Substitutions in a nanobody designed against a plasmid stabilization system protein

The target was a plasmid stabilization system protein from Bacillales.

Target sequence: MYDLKIDKQAAMYLKKADELTRKKLINALTELAEAPFSDPNVKRLKGYTDLFRKRVGDFRIIFEINQGNLIVLILKIGSPSDIYKK

Starting nanobody (VHH), numbered sequentially along the chain: QLQLVESGGGLVQPGGSLRLSCEASGFTDFTLGEGWYRQAPGKQRELVAFIGPEGLTEYADSVKGRFTISRDNAKNTVYLQMNSLRPEDTAIYYCAKLVLDPENETYRMYRYWGKGTPVTVSS

Co-folded model of the target and the binder:
Amino acid sequence: MYDLKIDKQAAMYLKKADELTRKKLINALTELAEAPFSDPNVKRLKGYTDLFRKRVGDFRIIFEINQGNLIVLILKIGSPSDIYKK
Amino acid sequence: QLQLVESGGGLVQPGGSLRLSCEASGFTDFTLGEGWYRQAPGKQRELVAFIGPEGLTEYADSVKGRFTISRDNAKNTVYLQMNSLRPEDTAIYYCAKLVLDPENETYRMYRYWGKGTPVTVSS
């Protein structure tokens, strides 16, 4: 089981989300901490070794995995248009 | 200093009712909600009921219509009203808070657990 750390942007996103959205995101974050490599909604981002995204309905979670310290670091949460910056 | 104290467990006959209480103290950081979980011998701990900071509730299918979670913010206490109890509801019931705790320039998300209160439903 991984330690779940959350960058400021992602934490603020959770705090400001409506309760239904927050529930979905919390469940997704819990799944990542339990088994990040077994999650079918997770893909590695092209061009990066340790940078990943998890799809959660209309939201995306961008995160890193530090296997040496057993940490999942949540970097960003947002919609596809916001999180990838076209 | 963080503390969750469960109470209200005990022995009850099938069809009976119990009300569990979970009093919290020392929590000063943002919390993402509170829940009741249960664990029967030889089984995994499972979510029974959850209540978000704005009052959105969630229930396990096995308890819907029989159990009600509620919160009294003035008393820092979360309740689980358990009605129409069945032998399969026998378990240790745990209160938990889902905490978002600041740590330098990040936050740590984790569940803080109470010690549990046993519930036995038996003739």
């Amino acid at each position: 089981m991984y330690d779940l750390k959350i960058d400021k942007q992602a934490a603020m996103y959770l705090k400001k989300a409506d309760e239904l959205t927050r529930k979905k995101l919390i469940n997704a974050l819990t799944e990542l901490a339990e088994a990040p490599f077994s999650d079918p909604n997770v893909k590695r981002l092209k061009g990066y070794t340790d940078l990943f995204r998890k799809r959660v309905g209309d939201f995306r979670i961008i995160f890193e995995i530090n296997q040496g310290n057993l940490i999942v670091l949540i970097l960003k949460i947002g919609s596809p248009s916001d999180i990838y910056k076209k | 200093q963080l503390q969750l104290v469960e109470s209200g467990g005990g022995l009850v006959q099938p069809g009976g009712s119990l009300r569990l209480s979970c009093e919290a103290s020392g929590f000063t950081d943002f919390t993402l909600g509170e829940g009741w979980y249960r664990q029967a011998p030889g089984k995994q701990r499972e979510l029974v009921a959850f209540i978000g900071p704005e009052g959105l509730t969630e229930y396990a299918d096995s308890v819907k219509g029989r159990f009600t979670i509620s919160r009294d913010n003035a008393k820092n206490t979360v309740y689980l009203q358990m009605n129409s109890l069945r032998p399969e509801d026998t378990a240790i019931y745990y209160c938990a808070k889902l905490v978002l705790d600041p740590e330098n320039e990040t936050y740590r998300m984790y569940r803080y657990w109470g010690k549990g209160t046993p519930v036995t439903v038996s003739s």

All structures and binding effects described here were predicted by computation, and none was measured.

The first mutant carried phenylalanine in place of Met109 in the binder's CDR3 and ranked about the same as the starting design, which remained the baseline. Both residues made a backbone-to-backbone hydrogen bond with target Leu4 and lay against Leu4 and Ile6. Methionine's contact with target Leu29 was lost, as was a salt bridge between binder Arg108 and target Asp3. This hydrophobic patch apparently tolerated the ring without benefiting from it.

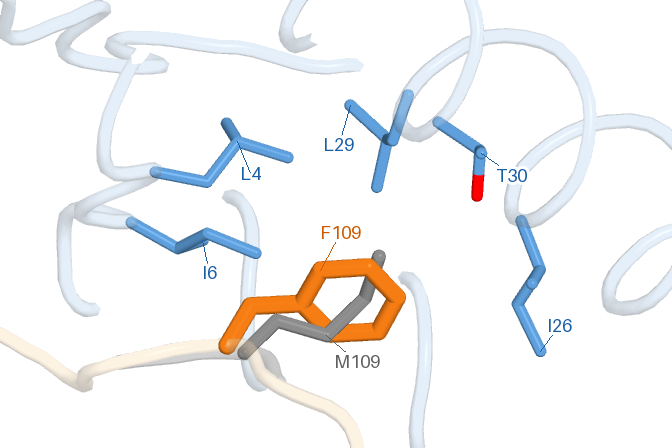
Phenylalanine (orange) in place of binder Met109 (gray), with target Leu4, Ile6, Ile26, Leu29 and Thr30 in blue. Each close-up shows one of several predicted models, with close polar atoms joined by dashes; only those that persist from model to model count as bonds in the text.

With glutamate in place of Tyr107 in CDR3, the modelled interface improved. Tyrosine had rested against target Lys8 and Ala11 and hydrogen-bonded to Lys15. Glutamate formed salt bridges with both lysines while keeping the Ala11 contact and the backbone pairing with target Ile6, so a negative charge probably suited this basic face of the helix. Elsewhere, binder Leu32 gained contact with target Leu14 and Arg22, and binder Phe50 with target Lys23, while binder Met109 lost touch with target Ile6. This mutant became the baseline.

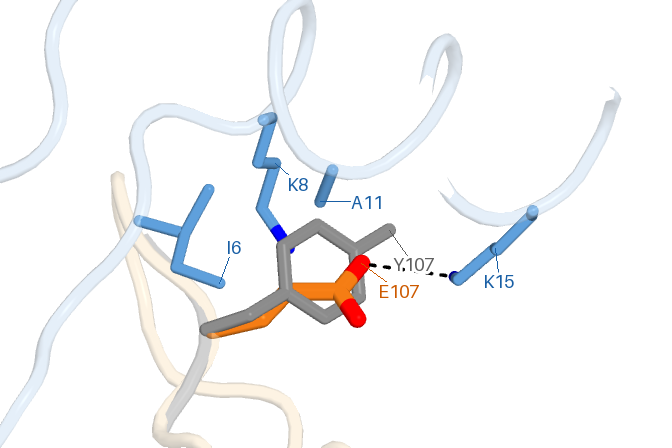
Glutamate in place of binder Tyr107, with target Ile6, Lys8, Ala11 and Lys15.

Aspartate in place of Glu58 in CDR2 left the ranking essentially unchanged. Either acid lay against target Lys23 and formed a salt bridge with it, so shortening the side chain by a methylene seemed to matter little in this background. The baseline kept Glu58.

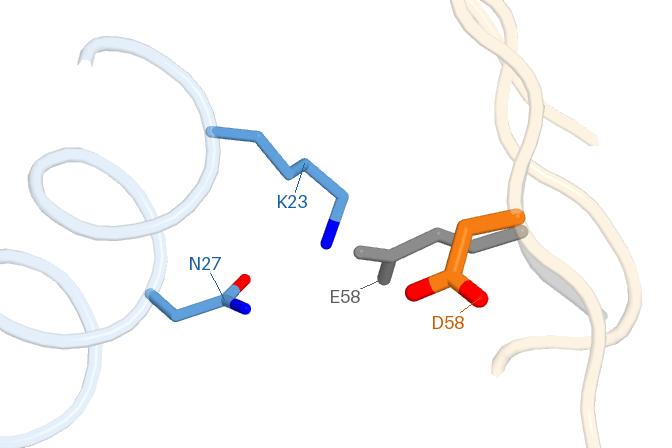
Aspartate in place of binder Glu58, with target Lys23 and Asn27.

A mutant with valine in place of Leu100 in CDR3 was predicted to bind far worse. Leucine had leaned on target Lys15, whose long hydrocarbon stem offers a nonpolar surface, whereas the mutant could not be placed reliably on the target. Valine is shorter and branches nearer the backbone, and it may have been unable to reach that surface. Leu100 was retained.

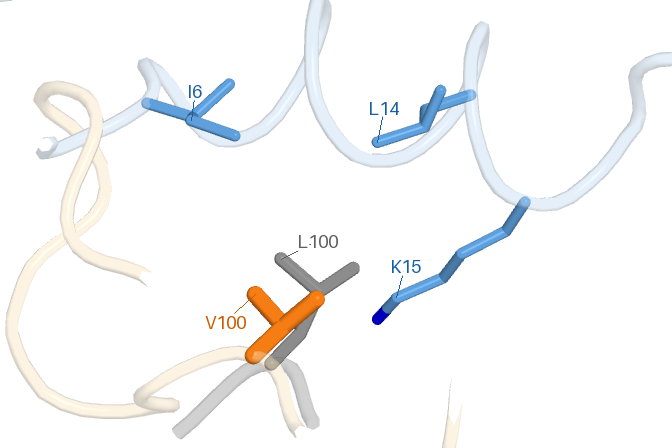
Valine in place of binder Leu100, overlaid on the baseline pose, with target Ile6, Leu14 and Lys15.

Aspartate in place of Phe30 in CDR1 was expected to hurt binding severely, and it was not carried forward. The phenyl ring had also rested on target Lys15, and without it no dependable binding arrangement emerged. Although an acid could in principle pair with lysine, the result suggested that this position needed to supply a broad nonpolar surface more than an opposite charge.

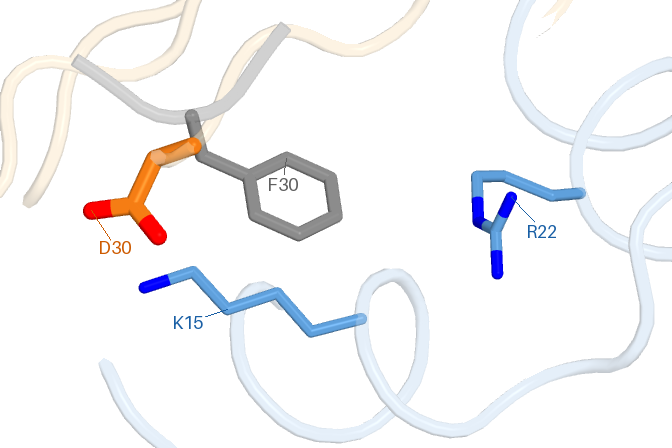
Aspartate in place of binder Phe30, with target Lys15 and Arg22.

The mutant bearing tryptophan in place of Met109 in CDR3 ranked far worse than the baseline. Methionine had paired with the backbone of target Leu4 and nestled against Leu4 and Leu29, but the mutant's position on the target was uncertain. Since phenylalanine had been tolerated in the starting design, the greater bulk of the indole was a likelier cause than aromatic character itself. Met109 stayed.

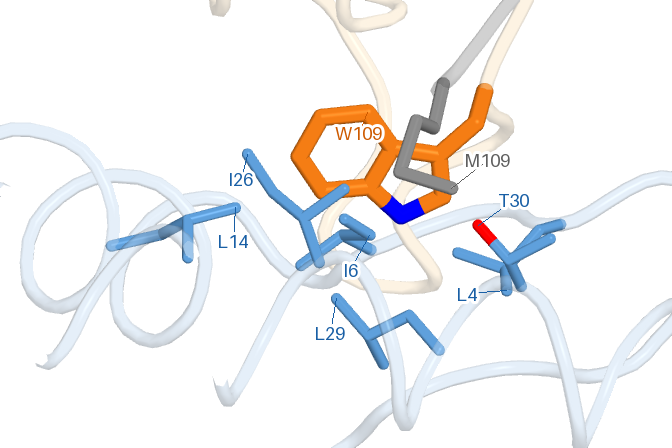
Tryptophan in place of binder Met109, overlaid on the baseline pose, with target Leu4, Ile6, Leu14, Ile26, Leu29 and Thr30.

With phenylalanine in place of Glu107 in CDR3, the modelled interface deteriorated. The backbone hydrogen bond to target Ile6 survived and the ring touched target Lys8 and Ala11, but the salt bridges to Lys8 and Lys15 were gone. Binder Leu56 also lost contact with target Lys23, and binder Glu103 lost its backbone hydrogen bond with target Lys8. Both aromatic residues had now ranked below glutamate, which supported charge pairing as the useful feature here, and Glu107 was kept.

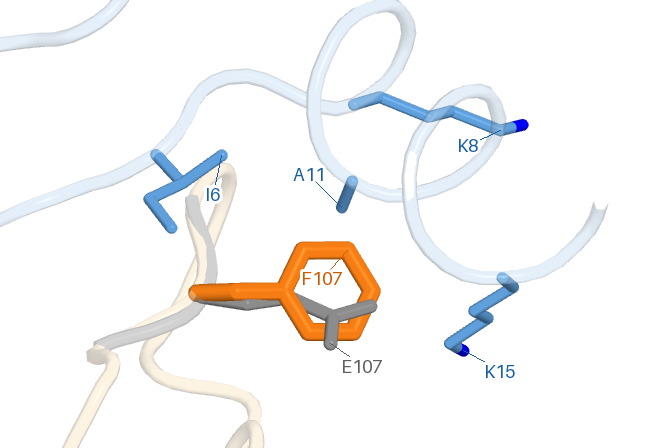
Phenylalanine in place of binder Glu107, with target Ile6, Lys8, Ala11 and Lys15.

Aspartate in place of Gly52 in CDR2 gave a mutant predicted to bind much worse. Glycine had only grazed target Glu19, and the mutant yielded no trustworthy model of the complex. An added side chain may have crowded the site, brought a negative charge too near Glu19, or disturbed a loop shape that depended on glycine. These possibilities could not be separated, and the baseline kept Gly52.

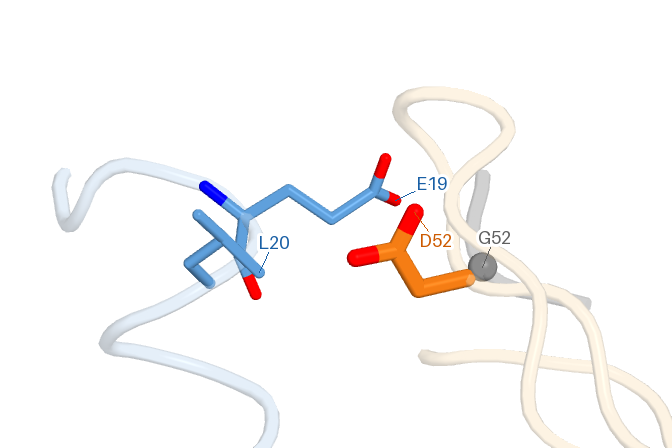
Aspartate in place of binder Gly52, overlaid on the baseline pose, with target Glu19 and Leu20.

Valine in place of Leu32 in CDR1 ranked far worse and was set aside. Leucine had spanned target Leu14, Arg22 and Ile26 on the helical part of the site, while the mutant had no well-defined binding mode. Both side chains are hydrophobic, so, as at binder position 100, length and shape appeared to matter in addition to nonpolar character.

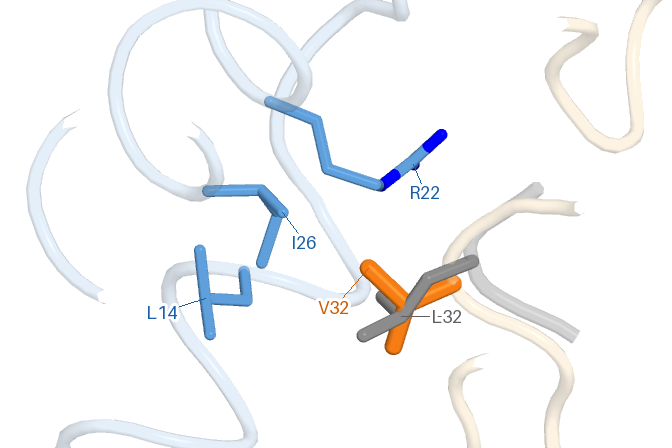
Valine in place of binder Leu32, with target Leu14, Arg22 and Ile26.

Leucine in place of Glu103 in CDR3 was expected to help binding, and the mutant became the baseline, with Glu107 still present. Glutamate had formed a salt bridge with Lys5 on the target's strand. Leucine instead lay against that lysine and preserved the backbone hydrogen bond with target Lys8. Surface salt bridges compete with water and often contribute little, so covering the lysine's hydrocarbon stem may have been worth more than pairing with its charge.

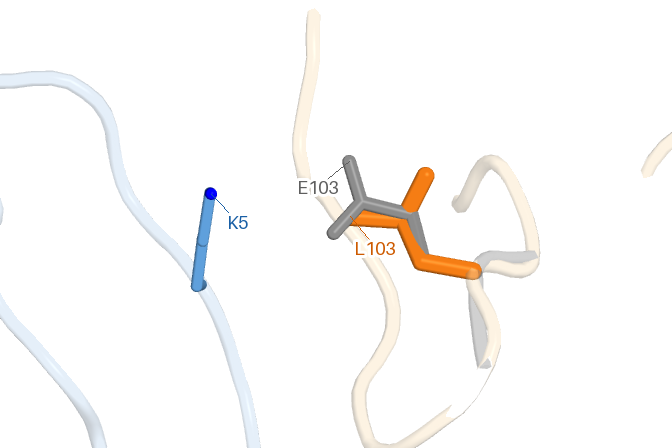
Leucine in place of binder Glu103, with target Lys5.

On this baseline, aspartate in place of Glu58 in CDR2 ranked worse. Glutamate now touched target Lys23 without a salt bridge, whereas aspartate both touched it and formed one. The contacts therefore did not explain the decline, which showed that a substitution neutral in one background need not be neutral in another. Glu58 was retained.

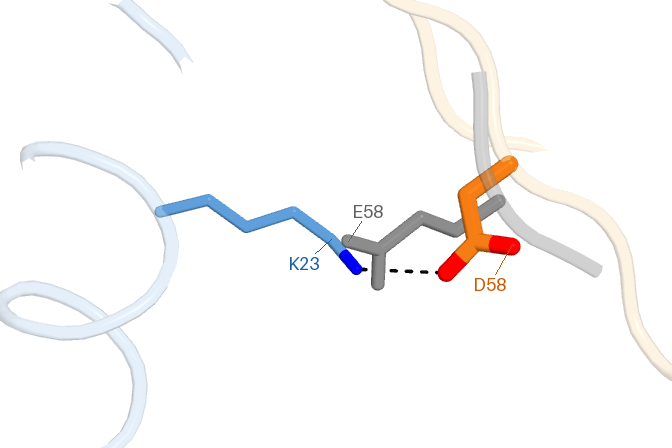
Aspartate in place of binder Glu58, with target Lys23.

Predicted binding was far worse with arginine in place of Glu54 in CDR2. Glutamate had sat against target Glu19 and shared a backbone hydrogen bond with it, despite the closeness of their like charges. Reversing the charge might have relieved that repulsion, yet the mutant could not be positioned with any certainty. Arginine's bulk, or its approach to the nearby target Arg22, may have outweighed any attraction. The baseline was unchanged.

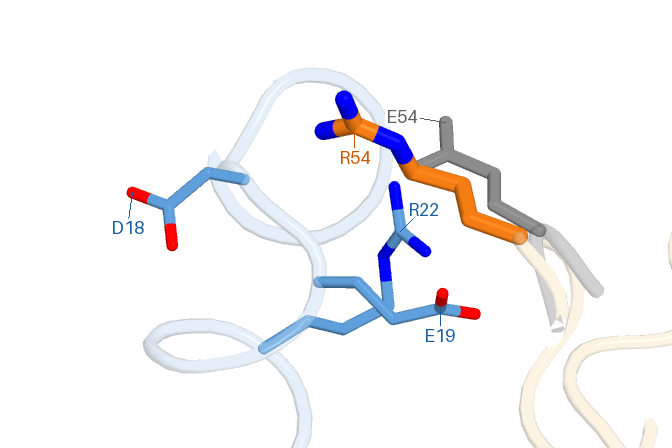
Arginine in place of binder Glu54, overlaid on the baseline pose, with target Asp18, Glu19 and Arg22.

The mutant with asparagine in place of Glu58 in CDR2 ranked much worse and was not kept. Glutamate had lain along target Lys23, and the mutant gave no reliable complex for comparison. Asparagine is close to aspartate in size but uncharged, so its larger penalty suggested that negative charge near Lys23 mattered even without a direct salt bridge.

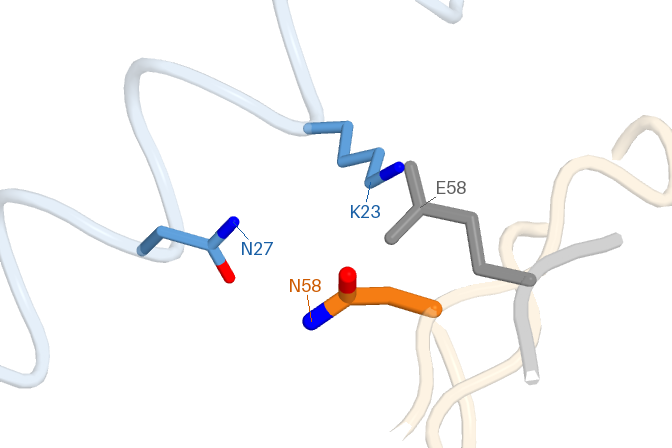
Asparagine in place of binder Glu58, with target Lys23 and Asn27.

Glutamate in place of Asp101 in CDR3 was predicted to bind better. Neither residue made a persistent contact with the target, so the contacts offered no explanation, although an indirect effect on the loop's conformation was possible. The substitution joined Leu103 and Glu107 in the baseline.

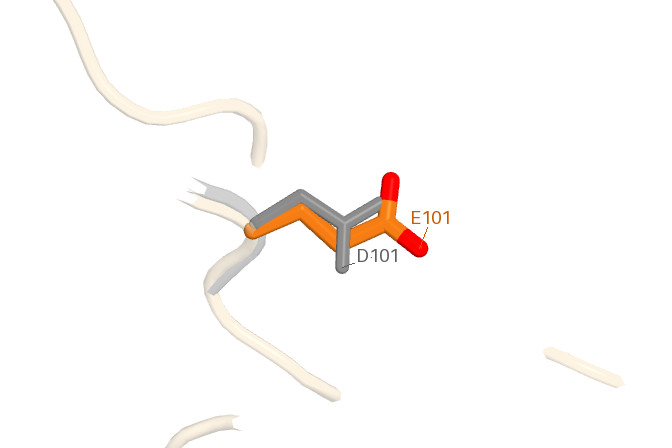
Glutamate in place of binder Asp101, with no target residue near enough to be drawn.

When asparagine in place of Glu58 was introduced into this baseline, the modelled interface deteriorated sharply. Asparagine still touched target Lys23, but binder Phe50 lost its contact with that lysine, while binder Glu54 gained a salt bridge with target Arg22. A large penalty in both backgrounds strengthened the inference that this CDR2 position favored an acid, and Glu58 stayed.

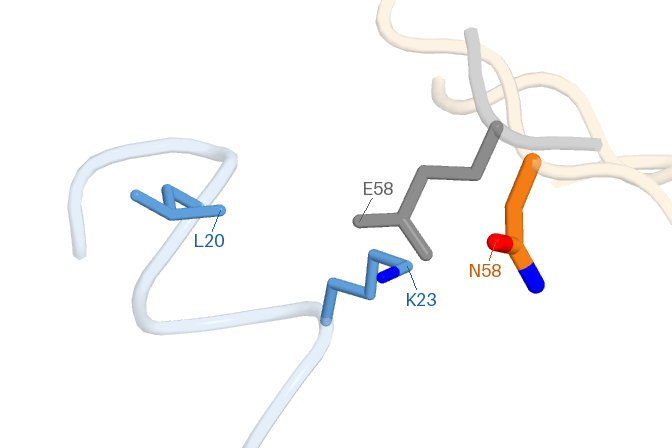
Asparagine in place of binder Glu58, with target Leu20 and Lys23.

Leucine in place of Thr106 in CDR3 made no appreciable difference to the ranking. Threonine had contacted target Ile6 and made a backbone hydrogen bond with target Lys8. Leucine preserved both interactions and also reached target Lys5 and Leu73, but the wider contact brought no predicted benefit. The baseline kept Thr106.

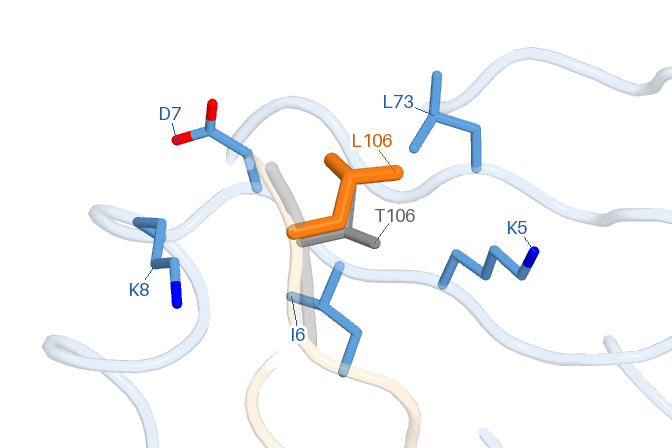
Leucine in place of binder Thr106, with target Lys5, Ile6, Asp7, Lys8 and Leu73.

The best design of the series carried glutamate in place of Asp101, leucine in place of Glu103 and glutamate in place of Tyr107, all in CDR3. It ranked far better than the starting design, and its interface was predicted with confidence.

Final sequence: QLQLVESGGGLVQPGGSLRLSCEASGFTDFTLGEGWYRQAPGKQRELVAFIGPEGLTEYADSVKGRFTISRDNAKNTVYLQMNSLRPEDTAIYYCAKLVLEPLNETERMYRYWGKGTPVTVSS

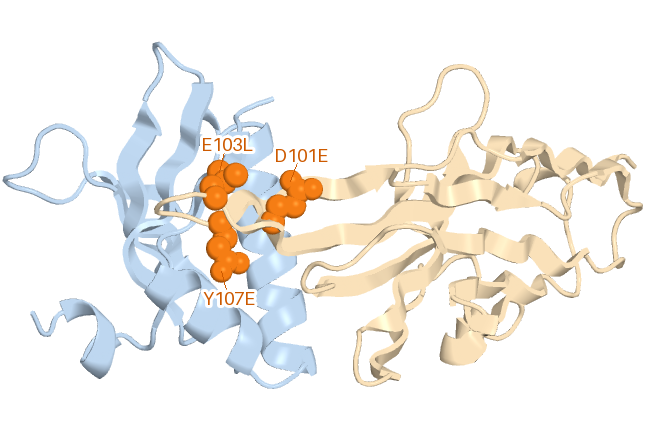
The whole final complex, with the target in pale blue, the binder in pale orange and the side chains that differ from the start as orange spheres.

Overall, the predictions favored a binder whose CDR3 paired with the target's strand, joining the backbones of binder positions 107 and 109 to those of target Ile6 and Leu4. They preferred glutamate at 107, near target Lys8 and Lys15, and leucine at 103, against target Lys5, and they accepted methionine or phenylalanine at 109. On the helical surface they favored sizeable nonpolar side chains, with binder Phe30 and Leu100 against target Lys15 and binder Leu32 across target Leu14, Arg22 and Ile26. In CDR2, binder Gly52 and Glu54 were preferred near target Glu19, and binder Glu58 beside target Lys23. Glutamate was favored at binder position 101 despite having no steady partner. Binder Phe50, Gly55, Leu56 and Leu98 also lined the interface but were never varied.

The predictions argued against valine at binder positions 32 and 100, aspartate at 30 and 52, arginine at 54, aromatic rings at 107 and tryptophan at 109. At 58 they disfavored asparagine and, less consistently, aspartate. The target's lysines thus appeared to call for an acid at some binder positions and a nonpolar side chain at others, and a nearby opposite charge was not by itself a reliable guide.